The target is a CHC2 zinc finger domain-containing protein from Alphaproteobacteria.

Target sequence: MAIDAAFLDELRNRTPLPSLIGRRNKLVRSGRNWKTCCPFHGEKTPSFYIYDDHFHCFGCGVHGDAISYVMQSEGRSFPEAVEQLASEARLEVPKADARTEARA

Starting minibinder sequence: VNEKLELREFVREGKRRLPDIPMVDYIHDLVLGGELTPGRLARLAETKRIVRKYMSPGEQRDLDAFMRVFVAKARRALAQ

Predicted structure:
Amino acid sequence: MAIDAAFLDELRNRTPLPSLIGRRNKLVRSGRNWKTCCPFHGEKTPSFYIYDDHFHCFGCGVHGDAISYVMQSEGRSFPEAVEQLASEARLEVPKADARTEARA
Amino acid sequence: VNEKLELREFVREGKRRLPDIPMVDYIHDLVLGGELTPGRLARLAETKRIVRKYMSPGEQRDLDAFMRVFVAKARRALAQ
Repeated sequence: MAIDAAFLDELRNRTPLPSLIGRRNKLVRSGRNWKTCCPFHGEKTPSFYIYDDHFHCFGCGVHGDAISYVMQSEGRSFPEAVEQLASEARLEVPKADARTEARA
Repeated sequence: VNEKLELREFVREGKRRLPDIPMVDYIHDLVLGGELTPGRLARLAETKRIVRKYMSPGEQRDLDAFMRVFVAKARRALAQ
């Protein structure tokens, strides 16, 4: 599936990581950031830190953005993760996206 | 003997001074939770190099200074 880079940017902008990850994890504030116990490895100390546009775990090294979070946490392919996030952000995934980027 | 107490006091001060640096916050929780190990200490040094590029120059300087003292104290506390 070829997906427009501008669409992916809009999708990421509509999907704040703390809102996304907080749906299934209890987030704790840490200064201006958020943290939780890593959903991808076992450790009792919260090691999974969440920024506005990416995350990183100091325990296992996993890192990524909203799309990779859905892919990894739910076992979804890239197209499936994009469709899930688009549905939740109330965006339609374009099927013939190359024409929509052309300037008139 | 008192190496573990010194380490705990150091990370408490570090979190108080650097509350917006996630690696400092993680280290604080790790040490105070009694979960610091030699393997985790080694991983933190590697992770520092990775995360520095997302930090301001001031945060990088503060993290570098914190980590130098932390590693030294952690090695002594872990040798107990």

Every structure and binding outcome described here is computed by a model, not measured.

The first variant makes the edits P22Y, M23W, D25M and D29N. In the starting design, its parent, P22 rests against target Y49, Y51 and F58, and M23 against F58. Binder D25 hydrogen-bonds to target S30 and Y49, and both aspartates form salt bridges with target K35. With these edits on the binder, predicted binding is far down. No reliable docking emerges, perhaps because both charge pairs vanish while larger rings crowd the aromatic surface. The parent is kept.

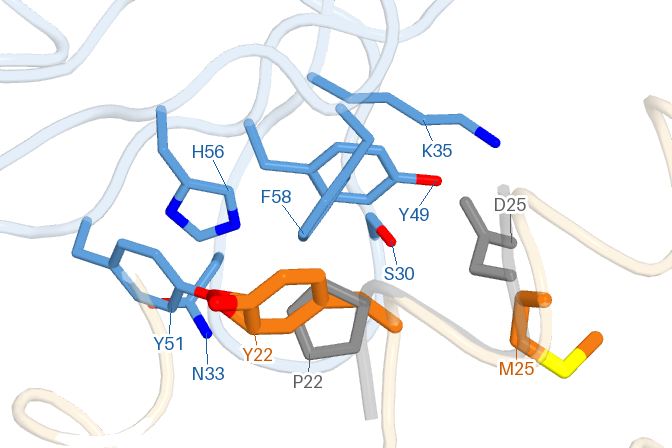
P22Y and D25M near target S30, K35, Y49, Y51 and F58, with old side chains gray, new ones orange and target residues blue. Throughout, dashed lines are the polar contacts of just the one model drawn; only those that persist from model to model count as bonds in the text.

Here E9A, R43Q, E46K and A72V are examined. Of the old residues only R43 engages the target, touching G59 and hydrogen-bonding to its backbone. Predicted binding is essentially unaffected, and the parent stays. None of the new residues makes steady contact, and the salt bridge from binder D20 to target R32 lapses, suggesting that neither it nor the arginine's contact is indispensable.

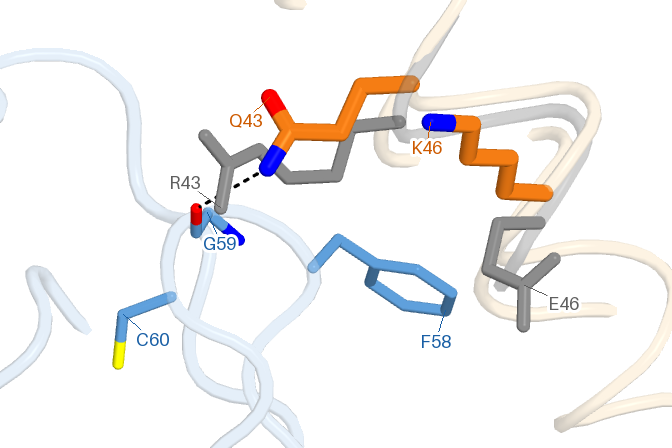
R43Q and E46K, shown with target F58, G59 and C60.

D20Y, D29I, R40N and E59K come together. Binder D20 pairs with target R32 and bonds to its backbone, D29 pairs with target K35, R40 leans on target E43, and E59 has no steady partner. Introduced into the parent, the edits produce a large loss in predicted binding and are dropped. The binder's placement becomes uncertain, plausibly because the target's basic residues lose acidic partners.

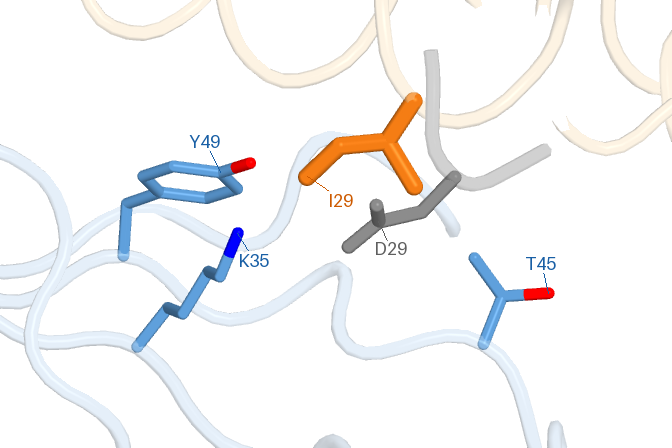
D29I beside target K35, T45 and Y49.

Another variant combines D20Y, D25Y, Y26L and R40Q. Besides the residues that meet target R32, K35 and E43, it replaces binder Y26, which lies against target E43, T45, P46, S47, Y49 and F58 and hydrogen-bonds to E43. Under this variant, interaction is predicted to be strongly disfavoured. No dependable complex is found, and nothing is kept. Leucine probably cannot cover the ring's broad footprint, though the missing aspartates could matter as much.

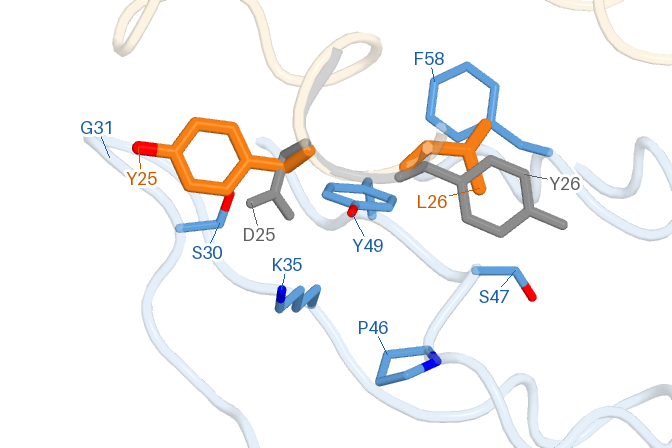
Y26L and D25Y laid onto the parent's pose, near target S30, K35, S47, Y49 and F58.

M23I, Y26M, R40K and E59A alter the two helix 2 residues at positions 23 and 26 that share target F58, the arginine beside target E43, and an unengaged glutamate. Introduce them and the result is a steep decline in predicted binding, so the parent stands. The model cannot settle the binder even with its aspartates intact, which suggests that charge pairing needs the support of close packing.

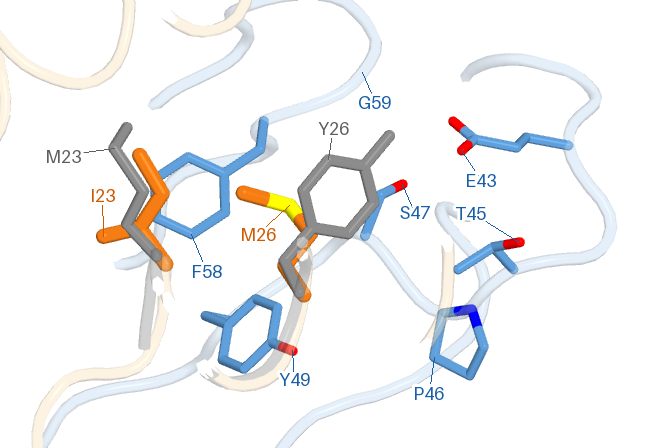
Y26M and M23I laid onto the parent's pose, with target E43, P46, Y49 and F58.

M23Y, D25E, Y26K and E35L change the helix 2 face covering target Y49 and F58, plus a loop glutamate that hydrogen-bonds to target T45. Taken as a whole, this variant is expected to bind far less tightly than the parent and is set aside. It has no trustworthy docked geometry. A lysine among aromatic rings may be costly, and glutamate may be too long for the bonds that binder D25 makes.

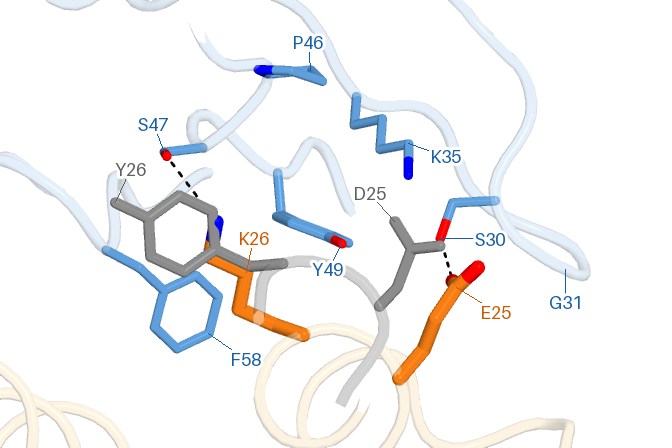
Y26K and D25E among target S30, K35, S47, Y49 and F58.

In the variant T47D, V51T and A65D, the old T47 touches target F58, V51 touches target H56 and F58, and A65 has no steady contact. With these edits, predicted binding is up, and the variant becomes the parent. Binder T51 preserves the valine's contacts, D47 only grazes target G61, D65 stays free, and I50 now meets target H56. Helix 3 may sit more snugly, but no single edit can be credited.

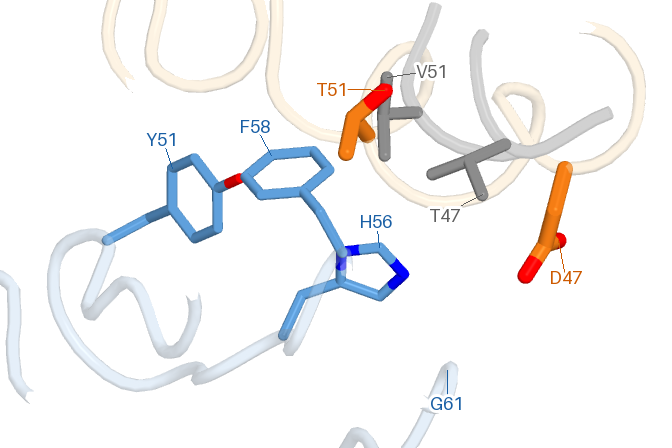
V51T and T47D near target Y51, H56, F58 and G61.

Next E35D, G39S, R40K and A77R are examined. In this parent, E35 brushes target K44 and T45, R40 lies against target E43, and the other two lack steady partners. Predicted binding is enhanced, and all four are carried forward. Binder K40 forms a salt bridge with target E43, while D35 skims target T45. Elsewhere, binder D47 reaches target F58 and T51 hydrogen-bonds to target Y51, although Y26 loses target E43 and T45. The new polar pairings plausibly outweigh that loss.

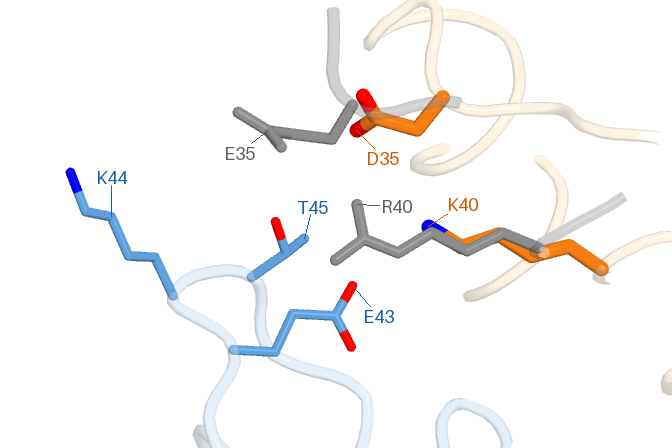
E35D and R40K beside target E43, K44 and T45.

D20T, I50T, Y54R and E59A act on two regions. Binder D20 and E59 both now pair with target R32, while I50 contacts target H56 and H63, and Y54 contacts target H54. Introduced into the parent, they produce a loss in predicted binding and are not kept. Binder T20 and A59 disengage, and T50 retains only target H56. The lost salt bridges and reduced packing probably cost more than binder R54 recovers by hydrogen-bonding to target H54.

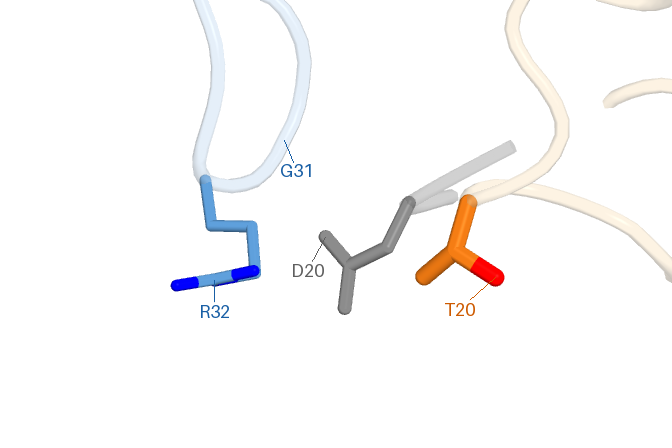
D20T next to target G31 and R32.

The edits D25E, Y26W, D35Y and Y54N replace the aspartate bonded to target S30, K35 and Y49, the ring against target S47, Y49 and F58, a light contact with target T45, and the partner of target H54. Under this variant, modelled interaction is heavily disfavoured, and the parent remains. No convincing arrangement is found. Charge at binder position 25 and aromaticity at 26 are conserved, so exact size may matter, though the other edits could share the blame.

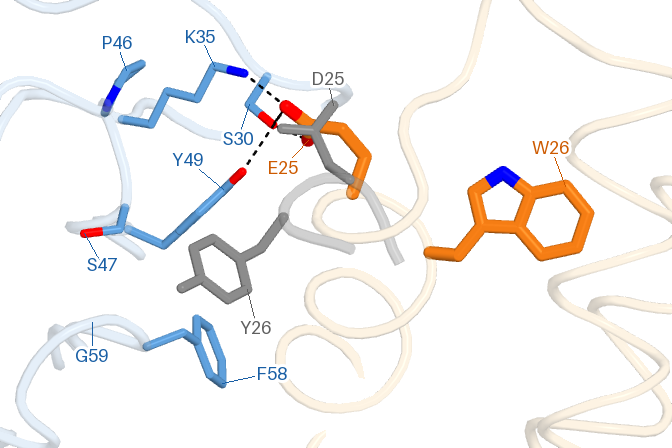
D25E and Y26W with target S30, K35, S47, Y49 and F58.

Consider P22L, Y26F, D47N and T51V. Binder P22 touches target Y49 and Y51, while Y26, D47 and T51 hydrogen-bond to the target's F58 backbone, H56 and Y51, respectively. Introduce these and what follows is a sharp decline in predicted binding, so none is adopted. Binder L22 adds target N33, and N47 bonds to target H56 and the F58 backbone. F26 and V51 still pack but lose the bonds their hydroxyls made. Those losses, or the loss of proline's rigidity, may explain the result.

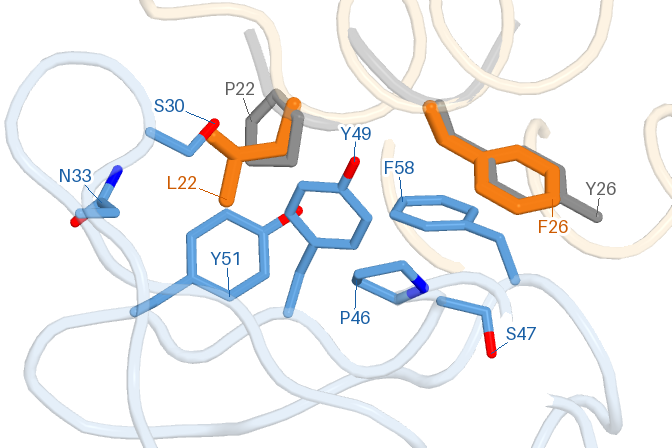
Y26F and P22L near target N33, S47, Y49, Y51 and F58.

R43M and M67W replace an arginine that now touches target C60 and bonds to its backbone, and a helix 4 methionine without steady target contact. By prediction, this variant may well bind more tightly than the parent, which it replaces. Binder M43 lies against target G59 and C60, and W67 stays off the interface. Methionine may suit this small, uncharged loop, or tryptophan may firm up the binder's fold.

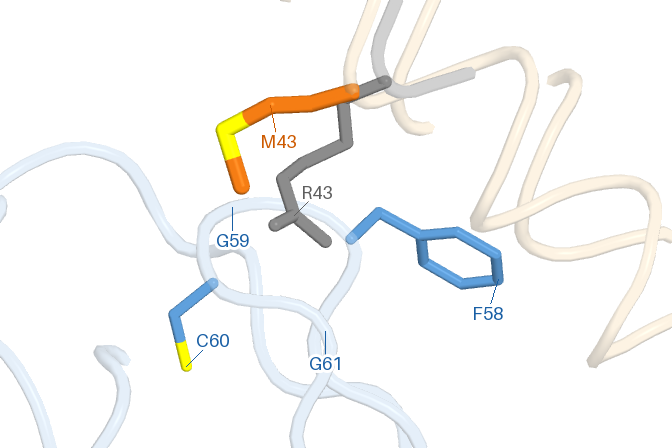
R43M beside target F58, G59, C60 and G61.

L5E and the reversal W67M involve residues with no steady hold on the target. With this pair on the binder, predicted binding is down substantially, so L5 and W67 stay. Neither new residue engages, yet binder M43 loses target C60 and D47 loses packing against target H56 and F58, while Y26 and L30 gain contacts. Altered internal packing may shift helix 3, although the two edits cannot be separated.

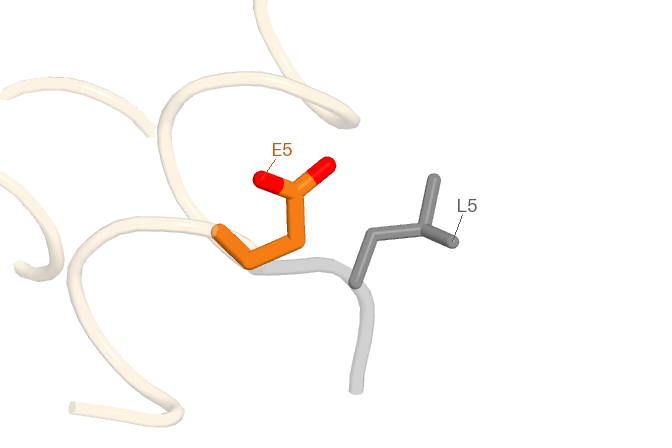
L5E, with the old binder laid onto the new pose and no target residue close enough to draw.

Now K4D, R8E, P19E and E46I are examined. Only P19 approaches the target, glancing off S30 and G31. Computed binding is enhanced, and this variant becomes the parent. Binder E19 is just as peripheral, and the others remain unengaged, while Y26 gains contact with target E43 and P46. The edited residues' contacts do not explain the gain, which may reflect overall charge or the binder's own structure.

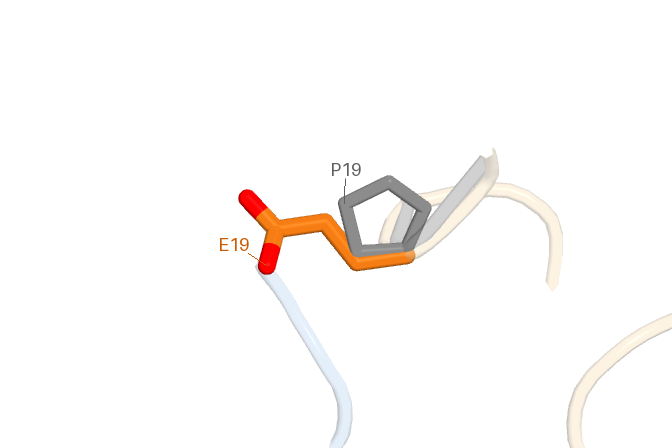
P19E, with no target residue near enough to be shown.

E19A, D20L, D35Y and T51V each remove a polar group. Binder E19 skims target S30 and G31, D20 bonds to the target's R32 backbone, D35 now pairs with target K44 and bonds to T45, and T51 bonds to target Y51. Introduced into the parent, they produce a large predicted loss in binding and are discarded. Binder L20 and V51 offer only packing, and Y35 disengages, suggesting that nonpolar contact cannot replace these directed bonds.

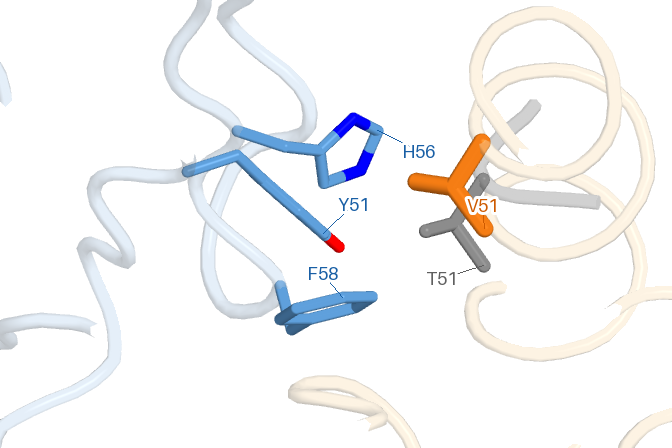
T51V with target Y51, H56 and F58.

I50E and Y54E replace the isoleucine against target H56 and H63 and the tyrosine against target H54. Under this variant, interaction is predicted to be greatly disfavoured, and the parent is retained. Binder E50 scarcely reaches its histidines, though E54 still touches target H54. This patch seems to prefer nonpolar or aromatic surface at these positions to carboxylates, which are costly to strip of water.

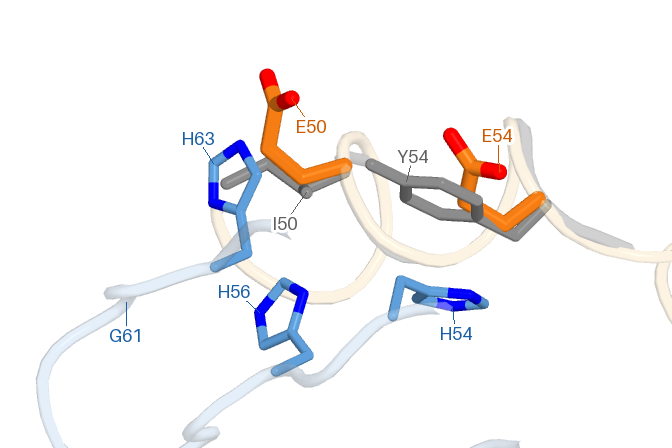
I50E and Y54E near target H54, H56, G61 and H63.

The best design overall is the parent established by K4D, R8E, P19E and E46I, which also carries E35D, G39S, R40K, R43M, T47D, V51T, A65D, M67W and A77R. It is predicted to bind far better than the start, through a confidently modelled interface.

Final sequence: VNEDLELEEFVREGKRRLEDIPMVDYIHDLVLGGDLTPSKLAMLAIDKRITRKYMSPGEQRDLDDFWRVFVAKARRRLAQ

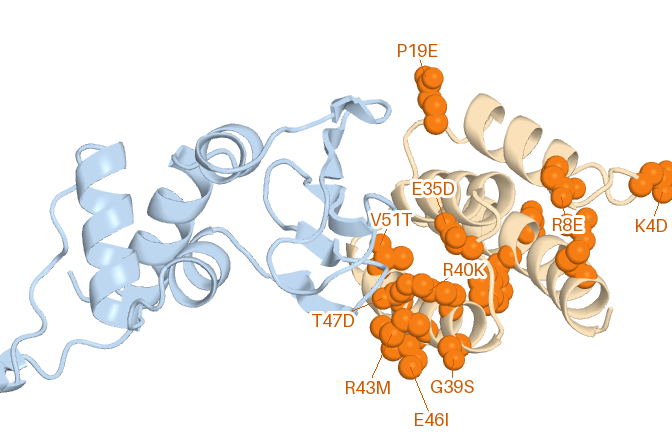
The whole final complex, with the target pale blue, the binder pale orange and side chains that differ from the start as orange spheres.

The predictions favour a binder that covers target Y49, Y51 and F58 with P22, M23 and Y26 of helix 2, and sets a short acid, D25, against target S30, K35 and Y49. Every variant altering these positions fares far worse, although always with other edits present. Around them, the models favour complementary polar groups: binder D20 and E59 for target R32, D29 for target K35, D35 for target K44 and T45, and K40 for target E43.

On helix 3, the favoured set is methionine at 43 against target C60, small hydrogen-bonding residues at 47 and 51 for target H56 and Y51, and isoleucine at 50 and tyrosine at 54 over the target's histidines. Away from the interface, binder L5 and W67 are best kept together. The predictions argue against resizing the central side chains, trading polar bonds for hydrophobic bulk, and placing acids at both 50 and 54.